A tryptophan followed by a tyrosine, both in a loop, marked the site addressed on the target, a DUF4065 domain-containing protein. The starting design was a helical minibinder of 90 residues. All structures and effects on binding described here were computed, not measured, and may be mistaken.

Target sequence: MTKVEELGGLLKRIGIFNPELFESSFDDRLIFQKTVYLLQAFGLYLGYYFSWYIHGPYSTQLTRDGFALIDKYQEVPPVRFIEDEDEVLFREFHFFLGTRKNDADWLEILASLHFLKKLYPTEEKERIINKVMDKDPHFSRGICEEAWEYLKKFGLCNKK

Starting binder sequence: MSKKEKKKKKVELNKRIKELEELEKKIEELIKKANDASKKALKEFLKEVREFKKVVKKVRDGEYDGITVEDAKEALENFMELFERLAKKQ

The two are predicted to dock like this:
Amino acid sequence: MTKVEELGGLLKRIGIFNPELFESSFDDRLIFQKTVYLLQAFGLYLGYYFSWYIHGPYSTQLTRDGFALIDKYQEVPPVRFIEDEDEVLFREFHFFLGTRKNDADWLEILASLHFLKKLYPTEEKERIINKVMDKDPHFSRGICEEAWEYLKKFGLCNKK
Amino acid sequence: MSKKEKKKKKVELNKRIKELEELEKKIEELIKKANDASKKALKEFLKEVREFKKVVKKVRDGEYDGITVEDAKEALENFMELFERLAKKQ
Repeated sequence: MTKVEELGGLLKRIGIFNPELFESSFDDRLIFQKTVYLLQAFGLYLGYYFSWYIHGPYSTQLTRDGFALIDKYQEVPPVRFIEDEDEVLFREFHFFLGTRKNDADWLEILASLHFLKKLYPTEEKERIINKVMDKDPHFSRGICEEAWEYLKKFGLCNKK
Repeated sequence: MSKKEKKKKKVELNKRIKELEELEKKIEELIKKANDASKKALKEFLKEVREFKKVVKKVRDGEYDGITVEDAKEALENFMELFERLAKKQ
């Protein structure tokens, strides 16, 4: 099974990838990027490298694999992780995404806060939120604080 | 960073900026030909390209260090592929 097919199989279980919209919808591409970033942040590593872009963490390789997936997605079966521990994490990740898995702004804020906290592990919450708001001034402090508490609830921004 | 490395970085990023400007023009021309549904997607794409061009200019000018020169090249290659895919739908 190729890396692209593995990605597609996991995306079928999550339910956020729309091959018919990937080329025409910025929000769909954003949701795709942030979902995979957050999956890896949960400890389910797929091998994608993310850099800090204006819309938060972004992987150029992941976009390339997204294009390759468009034509294959219909035929790719859902994929299970080999290790049971990873399947438990995946179910927790699915719960973490919850009803907001299609909320592009929410996912961008979550991914951005997590990325910056990992990059600056000694920085306090206020400084990390300021960095997110400086890069994207359309995000209010209120929503960023809500997202921070959500990450903390799931153990993603607690310490270090 | 040495003077030589700074100059090389600026030359490479200016090349990427020119390529992004050329892509903007291609998208603008495609918008003129597109049906209403395609126009929405293309205008959104044009906005993405313009935003990225601003980021590349900041990287060139030392105002932003979140991406590398190689990241900028790879992102441009992805934008070029997206353009080709959207153009086929016309």

Each variant carried one binder edit and was compared with the incumbent, the best design up to that point.

The first edit, N78Q, lengthened an asparagine in the binder's third helix that hydrogen-bonded to the backbone of target Thr60 and rested against Thr63. Predicted affinity fell sharply, and the variant could not be placed reliably on the target. Glutamine keeps the amide but holds it one carbon farther out, perhaps too far for this backbone bond.

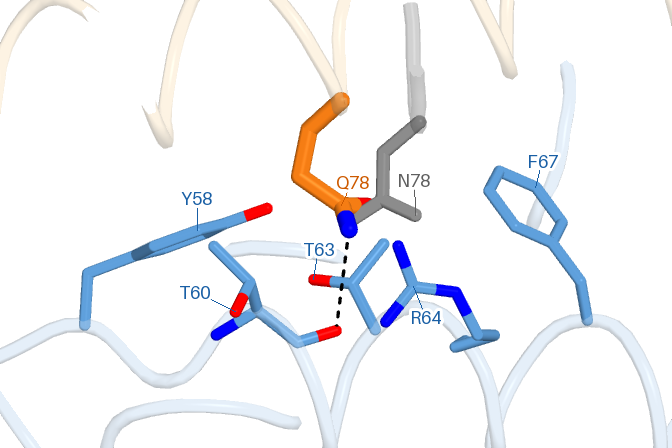
N78Q near target Tyr58, Thr60, Thr63, Arg64 and Phe67, with the old side chain gray, the new one orange and target residues blue. The close-ups each come from a single predicted structure, whose polar contacts are dashed; the discussion ignores those that don't recur across predictions.

E77D shortened the neighboring glutamate, which had no lasting contact with the target. Predicted affinity was essentially unchanged, and the edit was dropped. Aspartate preserved the charge and likewise stayed unengaged.

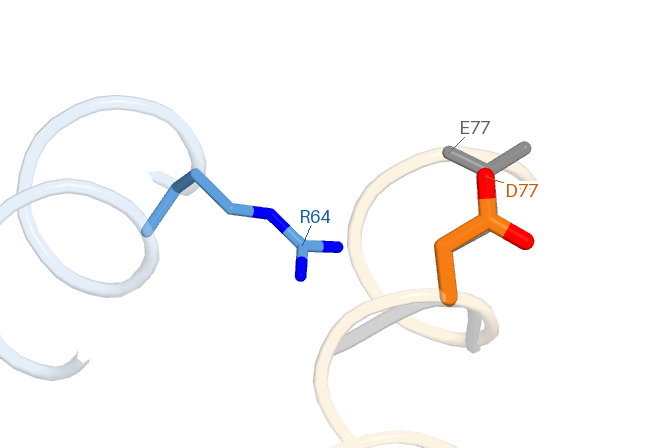
E77D beside target Arg64.

L76A trimmed a third-helix leucine that also lay clear of the target. The variant scored above the starting design and became the incumbent. Alanine made no contact either, and binder Glu44 lost its hydrogen bond to the backbone of target Phe26. The contacts therefore did not explain the gain, which may have come from how the binder's own helices fit together.

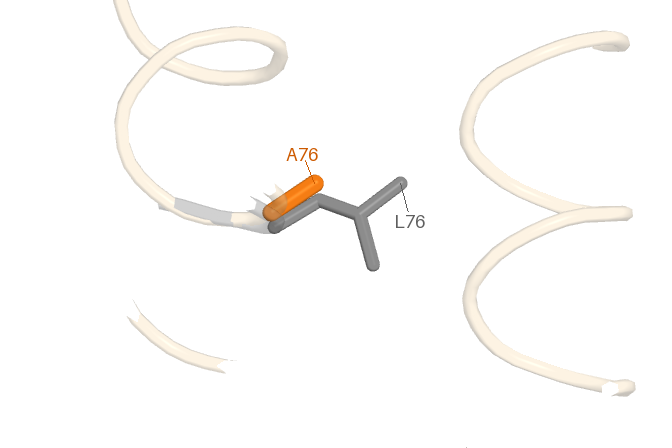
L76A, with no target residue near enough to draw.

In the second helix, D36P replaced an aspartate that had no steady partner on the target. The variant ranked level with the incumbent and was not retained. Proline, though often disruptive in helices, seemed tolerated here and did not engage the target. Elsewhere, binder Glu44 regained its bond and leaned on target Phe26, and binder Asn78 met target Phe67, without net benefit.

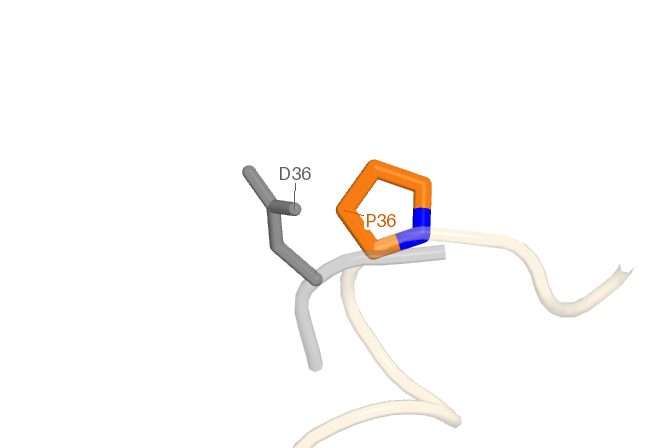
D36P, with no target residue within drawing range.

Y64F removed the hydroxyl from a binder loop tyrosine that lay against target Trp52 and hydrogen-bonded to its backbone. Predicted affinity decreased. Phenylalanine kept the contact but not the bond, suggesting that the hydroxyl helped fasten the two loops together.

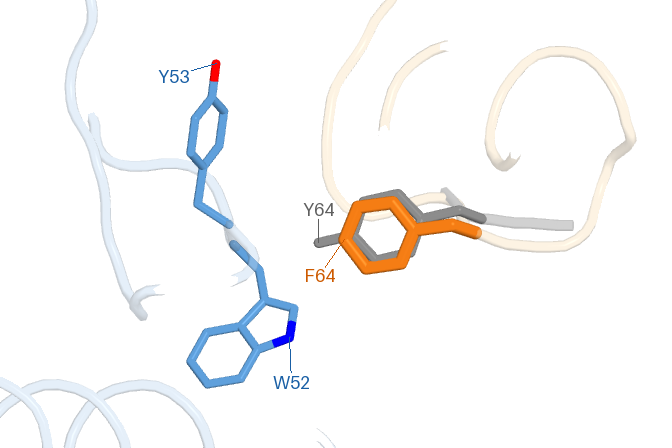
Y64F next to target Trp52 and Tyr53.

Glu74, in the binder's third helix, both touched and hydrogen-bonded to target Thr60. With E74V, predicted affinity dropped steeply. Valine still touched the threonine but could not bond to it, and a new salt bridge from binder Glu77 to target Arg64 did not compensate. The lost bond and valine's poor helix propensity may both have contributed.

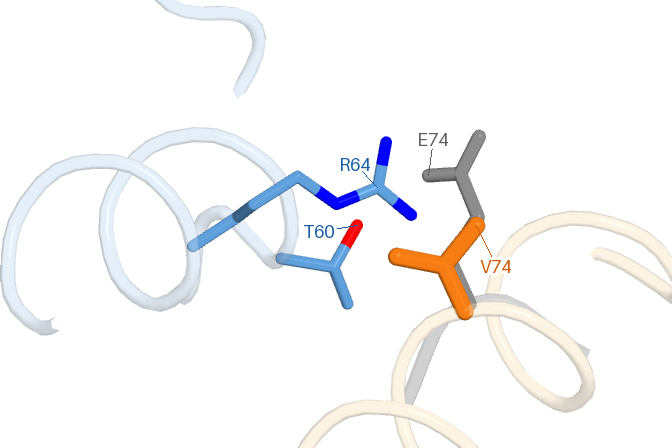
E74V with target Thr60 and Arg64.

E51R reversed the charge of a second-helix glutamate that hydrogen-bonded to target His55. The variant ranked worse than the incumbent. Arginine nevertheless bonded to the histidine and lay against it, while binder Glu44 gained contact with target Phe26. Lost contacts were thus not the explanation; a positive charge may simply have suited the histidine's surroundings less well.

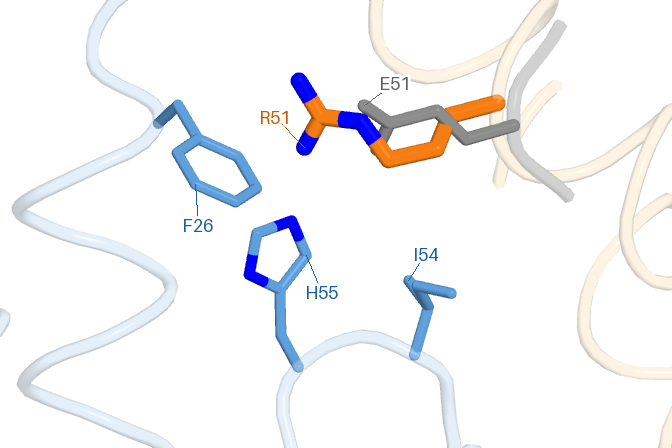
E51R among target Phe26, Ile54 and His55.

Near the end of the binder's third helix, Leu86 rested on target Glu23. The edit L86Y was expected to hurt binding severely. Tyrosine contacted target Ser24 instead, which suggested that the larger ring did not fit where leucine had sat.

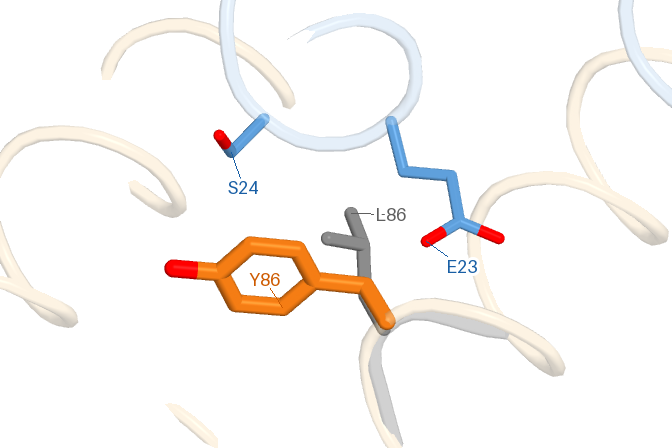
L86Y alongside target Glu23 and Ser24.

K89Y changed a binder lysine that formed a salt bridge with the same Glu23. This variant scored below the incumbent. Tyrosine touched the glutamate and hydrogen-bonded to it, but a neutral hydroxyl was probably a weaker partner for the carboxylate than a positive charge.

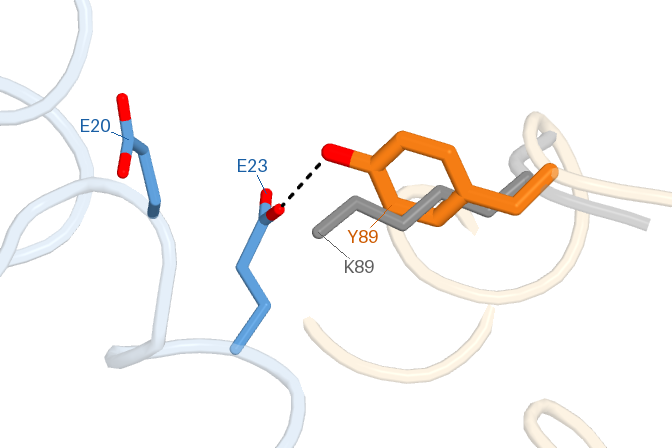
K89Y near target Glu20 and Glu23.

E48R altered a second-helix glutamate that lay against target Phe26 and formed a salt bridge with target Arg29. Predicted affinity fell a long way, and no dependable bound arrangement emerged. The likely cause was that two arginines now repelled each other where opposite charges had paired.

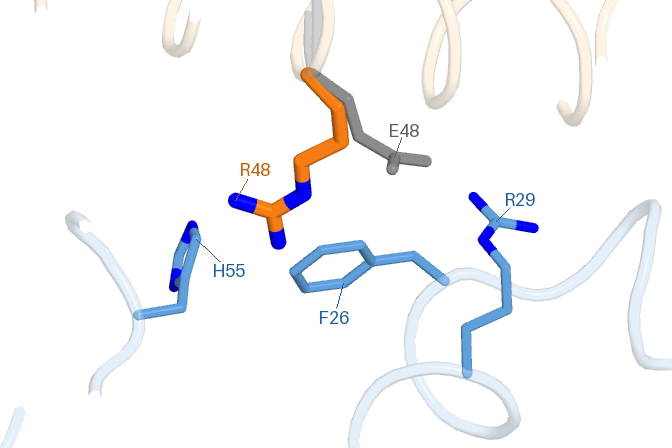
E48R, overlaid on the earlier design's pose, with target Phe26, Arg29 and His55.

One turn along, binder Phe52 sat against target Tyr53, and F52I exchanged its ring for a branched aliphatic group. The variant ranked far worse. Isoleucine still reached Tyr53, but binder Ala41 left target Ser24 and binder Asp71 lost its bond to target Ser51. Binder Ile67 met that serine instead, and binder Glu74 paired with target Arg64. These scattered changes suggested that the ring had helped set the binder's overall seating.

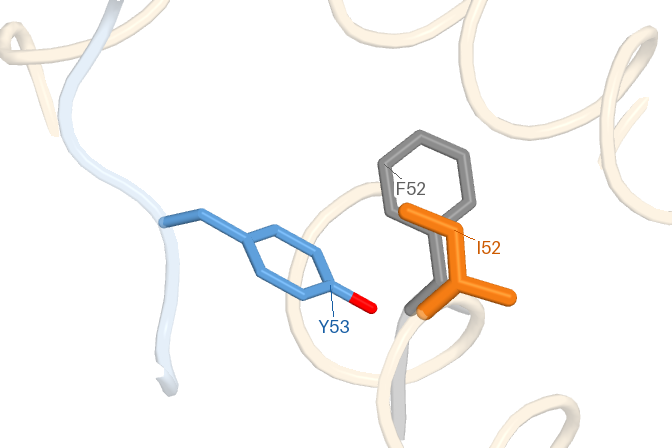
F52I against target Tyr53.

G66F added a side chain to a binder loop glycine whose backbone hydrogen-bonded to that of target Trp52. Predicted affinity held about steady, and the incumbent stood. Phenylalanine contacted target Trp52 and Leu119 but the backbone bond disappeared, so gain and loss may have cancelled.

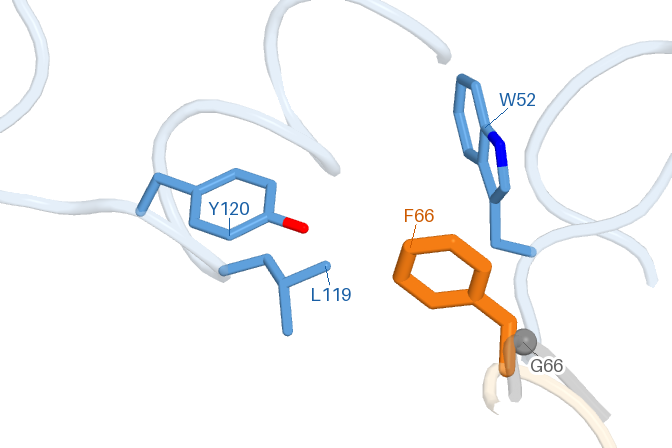
G66F with target Trp52, Leu119 and Tyr120.

E44D shortened a second-helix glutamate that, in the incumbent, only grazed target Ser24 and Phe26. The variant scored about the same and was set aside. Aspartate made no persistent contact, but there had apparently been little to lose.

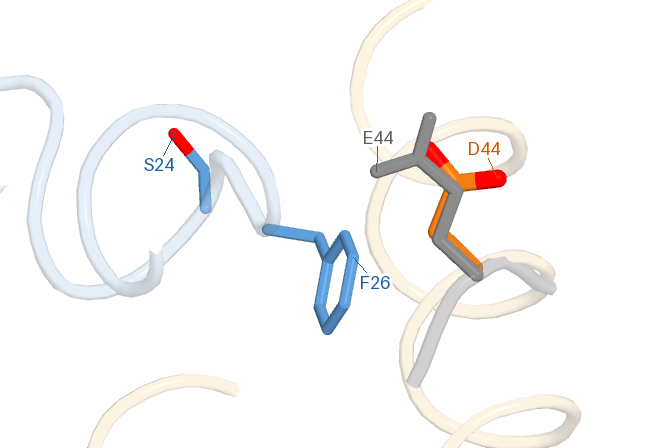
E44D near target Ser24 and Phe26.

Binder Arg85, in the third helix, lay against target Glu23 and Phe67 and formed a salt bridge with the glutamate. R85M produced a large decrease in predicted affinity, leaving the binder's position uncertain. Methionine offers a long, greasy side chain but no charge, so the missing salt bridge was a plausible cause.

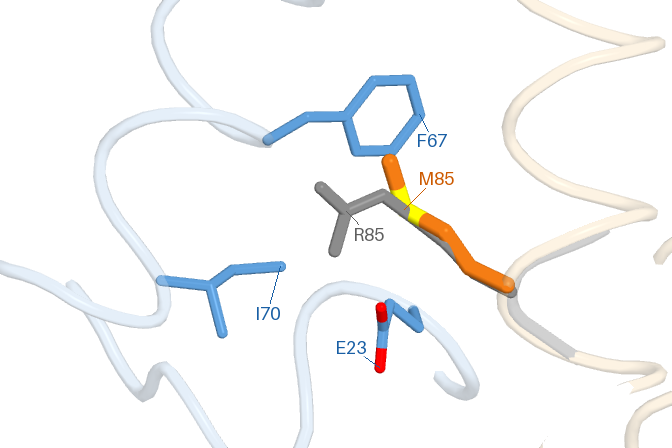
R85M, superimposed on the earlier design's pose, with target Glu23, Phe67 and Ile70.

L82T substituted a smaller, polar residue for the binder leucine that touched both target Glu23 and Phe67. The variant scored far below the incumbent, and its placement on the target was unreliable. Threonine probably could not cover the nonpolar surface that leucine had buried, and it is also less suited to a helix.

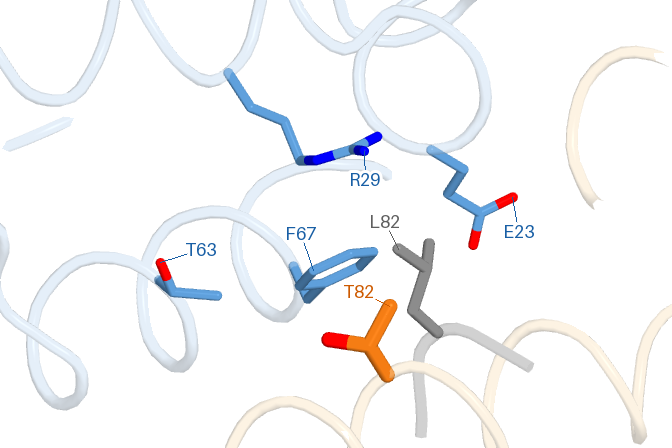
L82T among target Glu23, Arg29, Thr63 and Phe67.

A75I enlarged a third-helix alanine that only brushed target Tyr53 and Thr60. Predicted affinity rose, and the variant became the incumbent. Isoleucine settled against target Tyr58 and Thr60, apparently filling space that alanine had left open. Binder Val55 took over from binder Ile67 in touching target Tyr53, and binder Glu44 again contacted target Phe26 and bonded to its backbone.

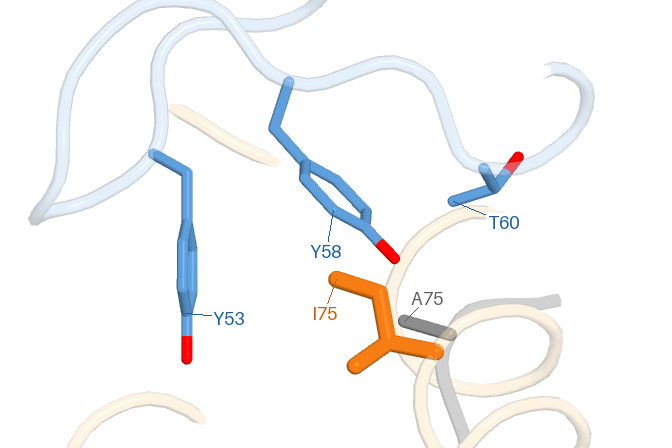
A75I with target Tyr53, Tyr58 and Thr60.

The best design overall thus combined L76A and A75I. It ranked better than the starting design, and its interface was predicted with confidence.

Final binder sequence: MSKKEKKKKKVELNKRIKELEELEKKIEELIKKANDASKKALKEFLKEVREFKKVVKKVRDGEYDGITVEDAKEIAENFMELFERLAKKQ

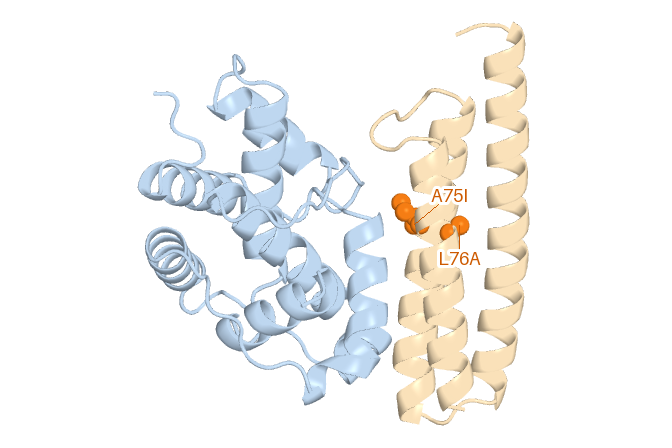
The final complex, with the target pale blue, the binder pale orange and side chains that differ from the start as orange spheres.

Taken together, the predictions favored a binder that complemented the target's charges and fitted its nonpolar surfaces closely. Target Glu23 was best met by positive side chains, binder Arg85 and Lys89, and target Arg29 and His55 by the acidic binder Glu48 and Glu51. Hydrophobic contact was favored from the ring of binder Phe52 on target Tyr53, from binder Leu82 and Leu86 around target Phe67 and Glu23, and from binder Ile75 against target Tyr58 and Thr60. The preferred hydrogen-bonding residues were binder Asn78 and Glu74 at target Thr60, and binder Tyr64 at the backbone of target Trp52.

Binder positions 36, 44, 66 and 77 were indifferent to the single substitutions tried, while alanine was preferred to leucine at 76 for reasons the contacts left open. The changes to avoid, on these predictions, were reversing or neutralizing the interface charges, removing those hydrogen-bonding groups, lengthening position 78, putting a bulky ring at 86, and shrinking the hydrophobic side chains at 52 and 82.